# Editing a nanobody against endoribonuclease L-PSP

Target, endoribonuclease L-PSP from Neokomagataea: MPNIALHHSVSLYGNDVSCADFHGLDPEGERPLNLAEECRQALTAISDALGTHNLNLSDTRHLIAMLRAGEEYVHCQNVIETALATTQPAMTLRIVPRFPIPGQRIALSVIASHTA

Starting nanobody, numbered sequentially along the chain: QVQLVESGGGLVQAGDSLRLSCAASGRTSGLSATAWFRQAPGKEREFVAAIRSFFGTTYYADSVRGRFTISKDNAKNTVNLRMNSLKSEDTAIYYCAADRGYNFRFSSDPEDFDYWGQGTQVTVSS

Here is the predicted structure of the unmutated complex.
Amino acid sequence: MPNIALHHSVSLYGNDVSCADFHGLDPEGERPLNLAEECRQALTAISDALGTHNLNLSDTRHLIAMLRAGEEYVHCQNVIETALATTQPAMTLRIVPRFPIPGQRIALSVIASHTA
Amino acid sequence: QVQLVESGGGLVQAGDSLRLSCAASGRTSGLSATAWFRQAPGKEREFVAAIRSFFGTTYYADSVRGRFTISKDNAKNTVNLRMNSLKSEDTAIYYCAADRGYNFRFSSDPEDFDYWGQGTQVTVSS
């Protein structure tokens, strides 16, 4: 089984910024209503992290979506496609049995790059 | 529907500090950013500061950077703006605003915020 991280990480490798294992849960707020809302929240968090490195979601080259078993990609597909509308990243979909945070439906990882 | 209620405005002297609070109620799930804007008489509404729901990322207008601090109070479910070293040019109506992140990238444009409070007056006398 691949490792399922409890916390996200951001790493720098040359021109690349890797945003790993972002979720869309606010630990002190109301839980997202559904997969689409949770996915949107994860993407906004990734967008902020990329922004601190002068990148945005349109600089994404690779996206890995990890869904909890029982979730269906079709229910977050439009959110992801809208976020990446100006880019055509490599996409990987993985199904995992569960996440460390109770009720978590999705984790997203992104590799984005500065243009040379 | 989301309702935003500001509090903490008032009349203060230049150099004083003031703390504004914004309480959100209603369908607050999925709120992405909470921000403060201000509008002085005869001027357009301008961005002051914002904080994201996730990971606490903050944004500030250059005119307030270093003087104002935005923060979340998770125990009270509020977003606060601490305003230090107030100047007469900070006199304005301060509005709380929130969005759901439909644009993903953070924007300080008022048109990108879905929900607005009624505002609280801050007056800084010299």

All structures and binding effects described here were computed, and none was measured experimentally.

## Step 1: Gly26 to His and Arg27 to Lys

With Gly26 changed to His and Arg27 to Lys in CDR1, the binder outperformed the starting design in silico. Position 26 made no lasting target contact in either form. Arg27 had only grazed target Leu33, whereas Lys27 formed a salt bridge with target Glu30. Binder residues 28 to 30 lost hydrogen bonds, while CDR2 gained packing. Both edits were carried forward as the running best.

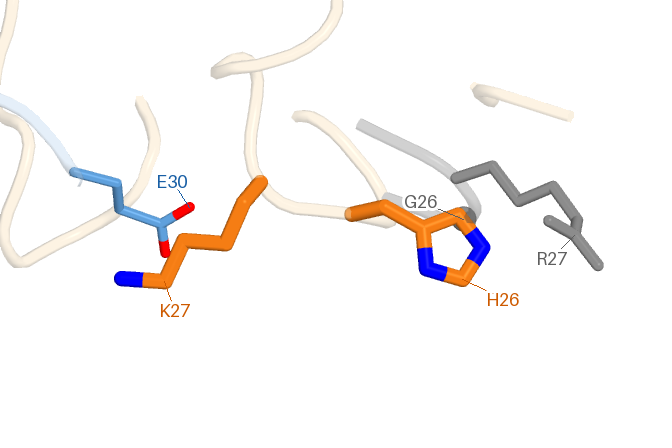
Gly26 to His and Arg27 to Lys near target Glu30, with the old binder laid onto the new pose, old side chains in gray, new ones in orange and the target in blue. Here and below, any dashes link polar atoms that lie close in one sampled model; only those that persist from model to model count as bonds in the text.

## Step 2: Phe55 to Met

Changing Phe55 to Met in CDR2 sent computed binding sharply down. The ring had rested against target Ala45 and the loop from His23 to Asp26, with a backbone hydrogen bond to Asp26. Methionine made only glancing contacts, although binder Phe54 picked up some of the lost packing. A flexible chain apparently could not replace the broad, flat ring.

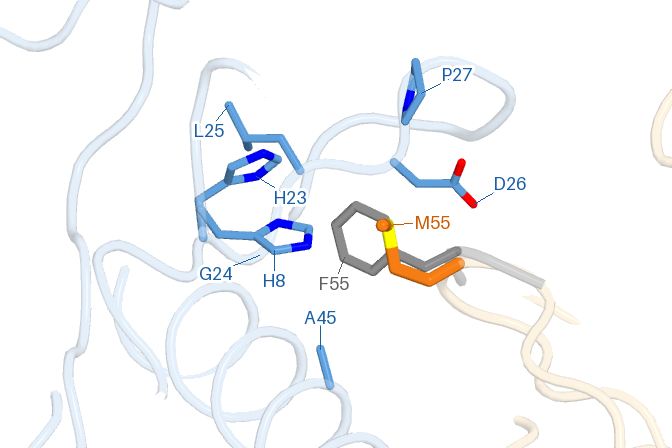
Phe55 to Met beside target His8, Ala45 and the loop from His23 to Pro27.

## Step 3: Arg52 to Gln and Phe54 to His

The CDR2 edits Arg52 to Gln and Phe54 to His came out far behind in the prediction. Arg52 had formed a salt bridge with target Asp48, and Phe54 had lain against target Asp26, Gly29 and Gln41. The variant could not be placed reliably on the target. The lost charge, the smaller and more polar ring, or both may have been responsible.

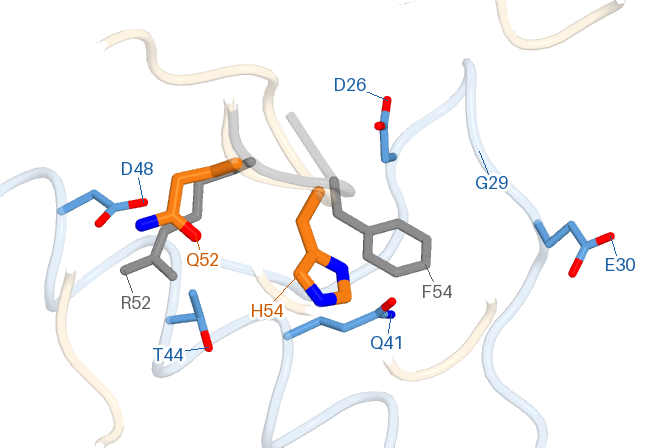
Arg52 to Gln and Phe54 to His, overlaid on the earlier pose, with target Asp26, Gln41, Thr44 and Asp48.

## Step 4: Arg52 to Asn

Arg52 to Asn was predicted to be strongly deleterious. Arginine had lain against target Thr44 while pairing with Asp48 on the same helix, and no dependable binding mode emerged without it. Asparagine is short and neutral, which suggests that the position needed reach, positive charge or both.

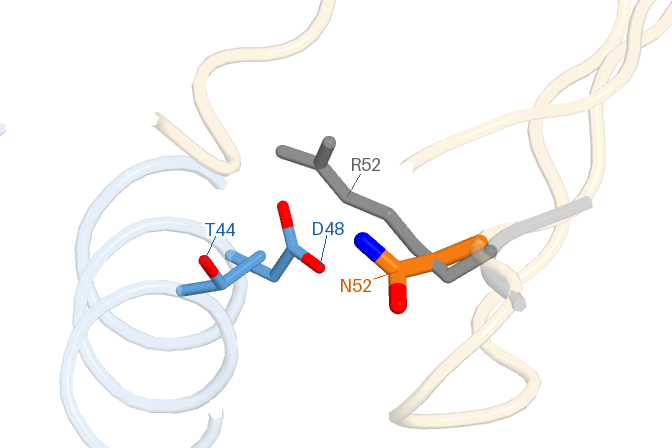
Arg52 to Asn, overlaid on the earlier pose, with target Thr44 and Asp48.

## Step 5: Lys27 to Arg

Returning Lys27 to Arg, with His26 retained, gave a design predicted to bind much more weakly. Arginine still touched target Glu30 but formed no salt bridge. Binder Thr28 and Ser29 gained backbone hydrogen bonds to that glutamate, while Phe54 and Phe55 lost some packing on the target loop. Lysine therefore mattered in this background, perhaps through its geometry, since both residues are positively charged.

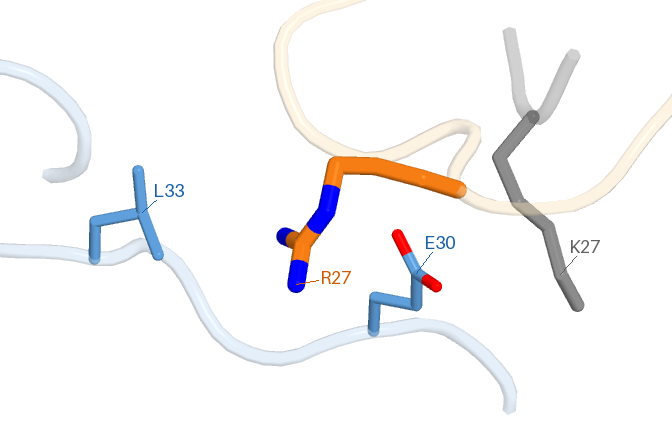
Lys27 to Arg near target Glu30 and Leu33.

## Step 6: Arg52 to Tyr and Phe104 to Arg

Combining Arg52 to Tyr with Phe104 to Arg in CDR3 lowered computed binding greatly. Phe104 had nestled among target Arg40, Leu43, Thr44, Leu57 and Ala83. The variant's placement was uncertain. A charge would probably suit that largely nonpolar patch poorly, but tyrosine at position 52 also could not keep the salt bridge to target Asp48.

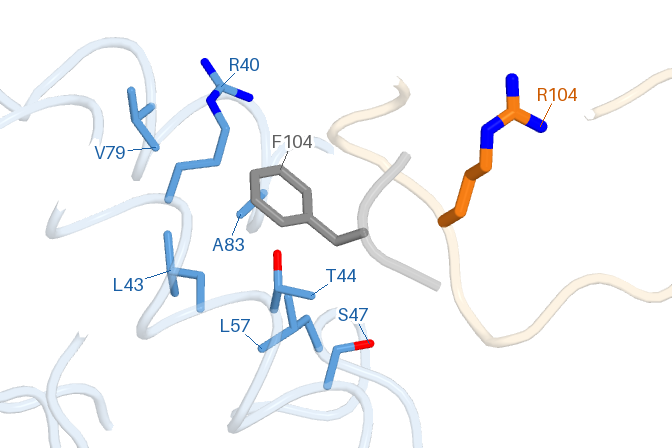
Phe104 to Arg, overlaid on the earlier pose, among target Arg40, Leu43, Leu57 and Ala83.

## Step 7: Ser29 to Arg

With Ser29 changed to Arg in CDR1, the binder was predicted to bind more tightly. Serine had merely brushed target Glu30. Arginine formed salt bridges with target Glu30 and Glu37, lay against Leu33 and hydrogen-bonded to the backbone of Arg31. Its length and broad charged tip probably let it engage both the loop and the adjoining helix. This design became the running best.

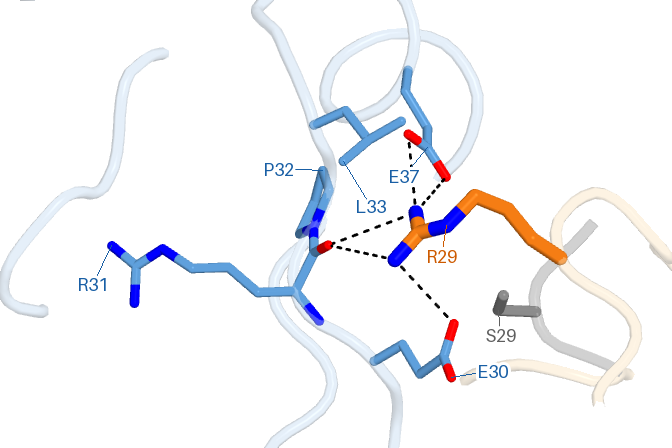
Ser29 to Arg with target Glu30, Arg31, Leu33 and Glu37.

## Step 8: Lys27 to Thr and Phe55 to Lys

The design with Lys27 to Thr and Phe55 to Lys underperformed by a wide margin in silico. Lys27 by now only skimmed target Glu30, as did threonine. Lys55 kept its contact and backbone hydrogen bond with target Asp26 but lost the ring's other packing. The contacts pointed toward position 55, in line with step 2, although the two edits were not separated.

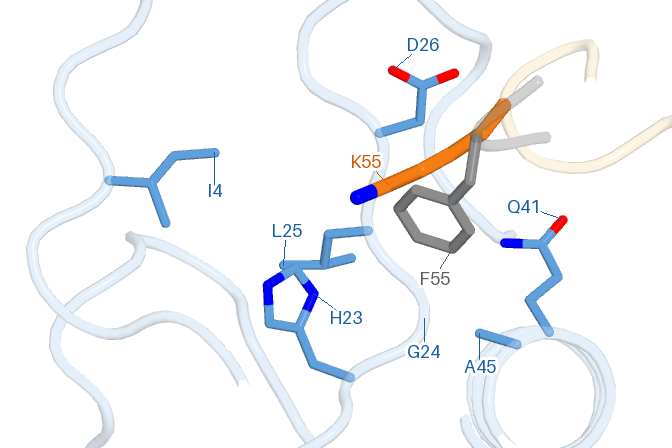
Phe55 to Lys beside target Ala45 and the loop from His23 to Asp26.

## Step 9: Phe54 to Arg and Phe55 to Tyr

Phe54 to Arg together with Phe55 to Tyr came out behind in the prediction. Arg54 hydrogen-bonded to the backbone of target Gly24 but left Gly29. Tyr55 hydrogen-bonded to the backbone of target His23 and shifted toward His8 and Phe22, giving up Gly24 through Asp26. Among other rearrangements, binder Lys72 gained a salt bridge to target Asp26, while binder Arg29 lost one to target Glu37. The new polar contacts apparently did not repay the losses.

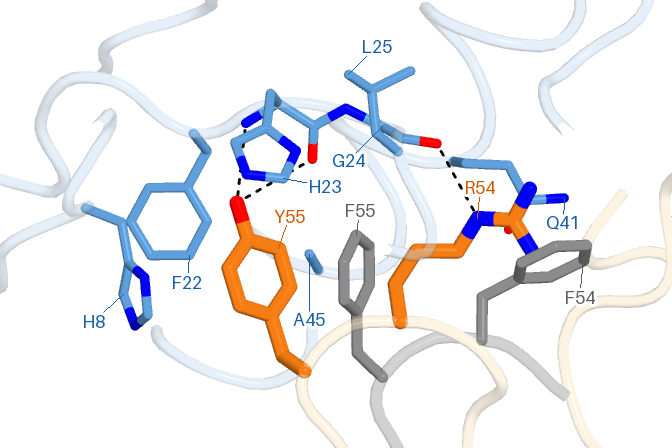
Phe54 to Arg and Phe55 to Tyr with target His8, Phe22, His23, Gly24 and Gln41.

## Step 10: Thr57 to Ser and Phe104 to Arg

Computed binding fell steeply when Thr57 to Ser in CDR2 was paired with Phe104 to Arg. Thr57 had touched target Asp48, and Phe104 had occupied the patch around target Leu43, Leu57 and Val79. No trustworthy arrangement of the complex was found. Arginine was the more drastic chemical change and the likelier cause, but it was not tested alone.

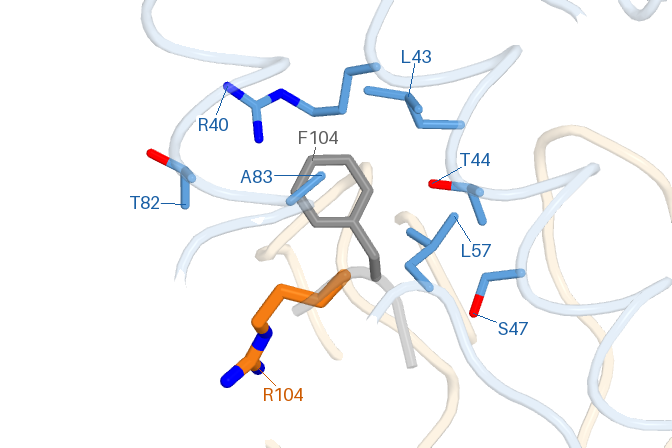
Phe104 to Arg, overlaid on the earlier pose, near target Leu43, Leu57, Thr82 and Ala83.

## Step 11: Arg52 to Ile and Thr57 to Asp

Arg52 to Ile and Thr57 to Asp were jointly predicted to be highly deleterious. Both original residues had contacted target Asp48, and the variant's position on the target was left unresolved. Removing a positive partner while placing a negative charge beside that aspartate may have turned attraction into repulsion.

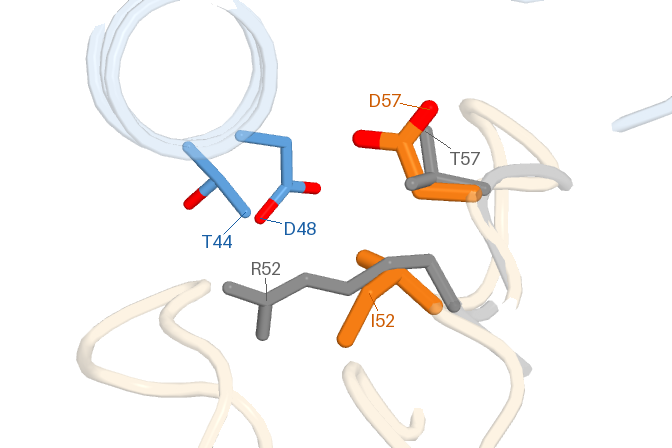
Arg52 to Ile and Thr57 to Asp, overlaid on the earlier pose, with target Thr44 and Asp48.

## Step 12: Arg29 to Ser and Phe104 to Pro

A binder carrying Arg29 to Ser and Phe104 to Pro was predicted to bind far more weakly. Its contacts could not be assigned with confidence. Serine removed the charge that had paired with target Glu30 and Glu37. Proline lacks the aromatic ring and constrains the backbone, at a position that had made a backbone hydrogen bond with target Ser47. Either edit could have contributed.

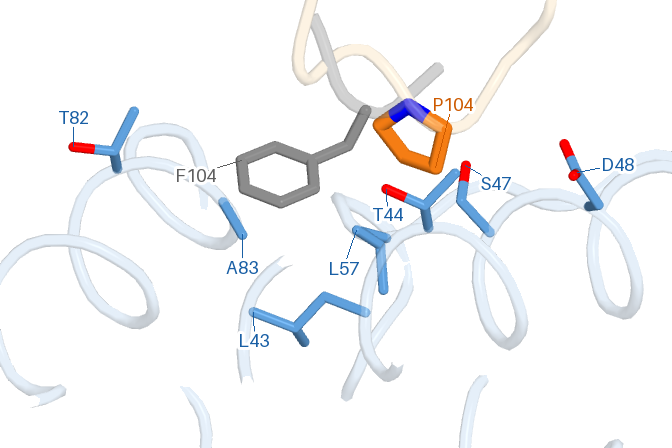
Phe104 to Pro, overlaid on the earlier pose, near target Leu43, Ser47, Leu57 and Ala83.

## Step 13: Ser32 to Val

Ser32 to Val in CDR1 left the design far behind in the prediction. Valine pressed against target Thr44, which serine had only just reached. Despite some new contacts elsewhere, binder Arg52 lost its packing with that threonine, and binder Phe55 left target Gly24 and Leu25. The branched side chain may have nudged these more valuable residues out of place.

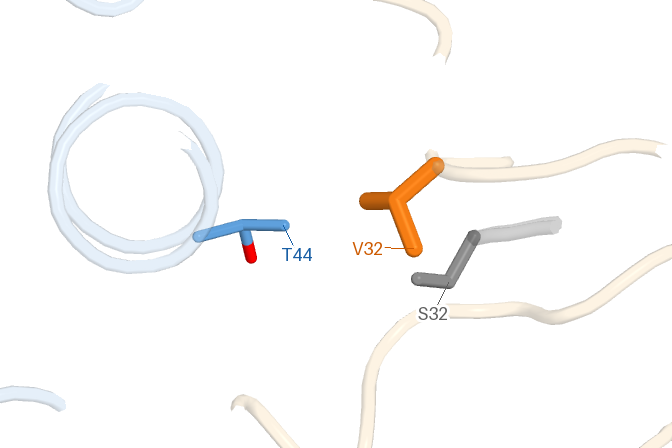
Ser32 to Val beside target Thr44.

## Step 14: Ser32 to Asp

Changing Ser32 to Asp lowered computed binding. Like serine, aspartate scarcely met target Thr44, and binder Thr57 gained a hydrogen bond to target Asp48. The contacts did not explain the decline, though an added negative charge may be unwelcome near this acidic surface.

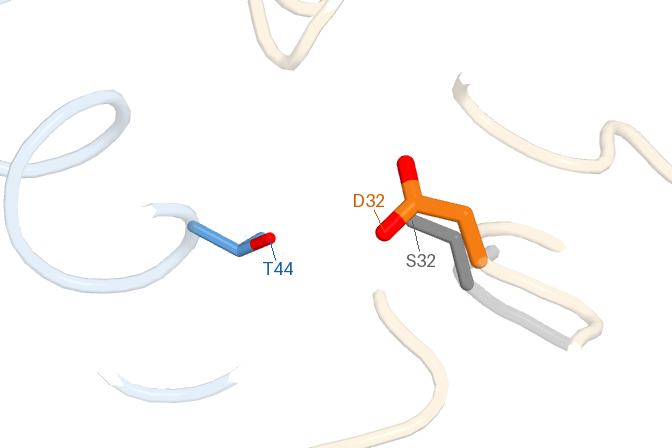
Ser32 to Asp beside target Thr44.

## Step 15: Phe55 to Trp and Thr57 to Lys

Phe55 to Trp with Thr57 to Lys underperformed the running best in silico. Tryptophan preserved most of the ring's contacts, exchanging target Leu25 for Gln41. Lys57 touched target Asp48, as threonine had, without forming a salt bridge. Extra bulk at either site may have fitted less well, but the contacts gave no clear cause.

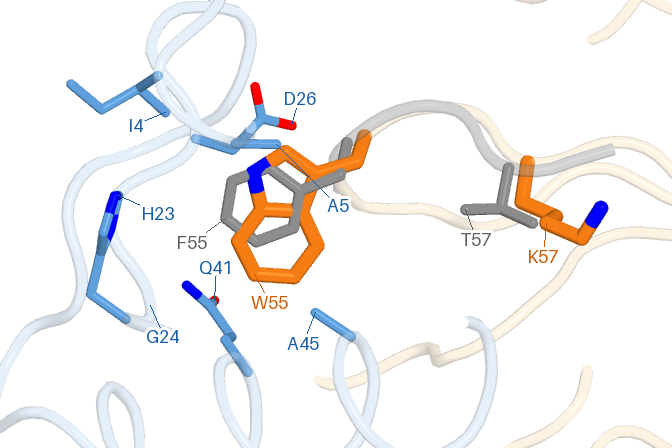
Phe55 to Trp and Thr57 to Lys with target His23, Gly24, Asp26, Gln41 and Ala45.

## Step 16: Arg105 to Leu

Arg105 to Leu in CDR3 was predicted to weaken binding greatly. Both side chains rested against target Asn56, so the contacts offered no explanation. The loss of a positive charge near an acidic site was one possibility.

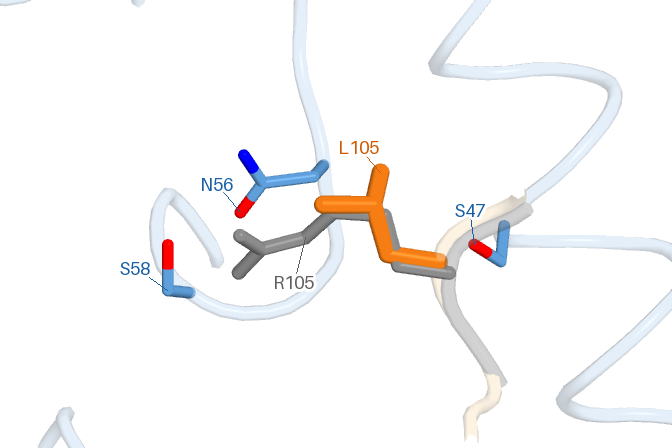
Arg105 to Leu near target Ser47, Asn56 and Ser58.

## Step 17: Lys27 to His and Arg29 to Lys

Computed binding went down with Lys27 to His and Arg29 to Lys. Position 27 lost its faint contact with target Glu30. Lys29 stayed against target Leu33 but made neither arginine's salt bridges nor its hydrogen bond to the target backbone. This suggested that charge alone was insufficient at position 29, although His27 may have shared in the effect.

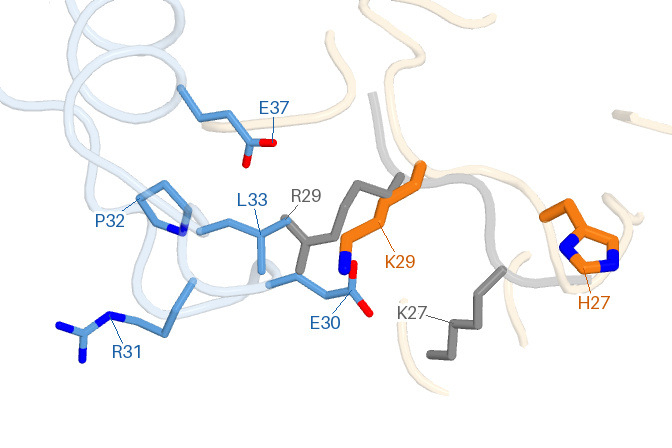
Lys27 to His and Arg29 to Lys with target Glu30, Arg31, Leu33 and Glu37.

## The final design and what the predictions favor

The best design overall came from step 7 and carried Gly26 to His, Arg27 to Lys and Ser29 to Arg. It was predicted to bind much more tightly than the starting nanobody, and its interface was modelled with moderate confidence.

Final sequence: QVQLVESGGGLVQAGDSLRLSCAASHKTRGLSATAWFRQAPGKEREFVAAIRSFFGTTYYADSVRGRFTISKDNAKNTVNLRMNSLKSEDTAIYYCAADRGYNFRFSSDPEDFDYWGQGTQVTVSS

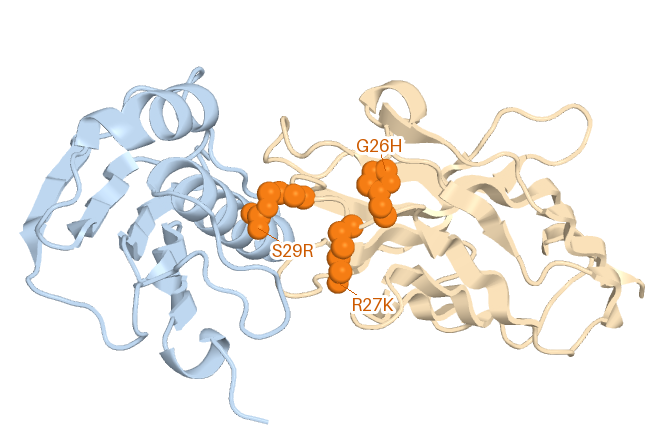
The whole final complex, with the target in pale blue, the binder in pale orange and the side chains that differ from the start as orange spheres.

The predictions favor a binder that meets this target's acidic residues with long, positive side chains: Arg29 for target Glu30 and Glu37, and Arg52 for target Asp48, which binder Thr57 and Tyr59 also contact. They favor keeping Arg105 too, for less evident reasons, and lysine came out ahead of arginine at position 27 before Arg29 was added.

Aromatic rings supply much of the remaining modelled interface. Binder Phe54 and Phe55 cover the target loop around Asp26, and binder Phe104 fills the nonpolar patch at target Leu43, Leu57, Val79 and Ala83. The evidence is most direct for Phe55, since the other two were changed only in paired edits.

The predictions argue against replacing these rings with flexible or charged side chains, shortening or neutralizing the arginines, enlarging binder Ser32, or adding negative charge near target Thr44 and Asp48.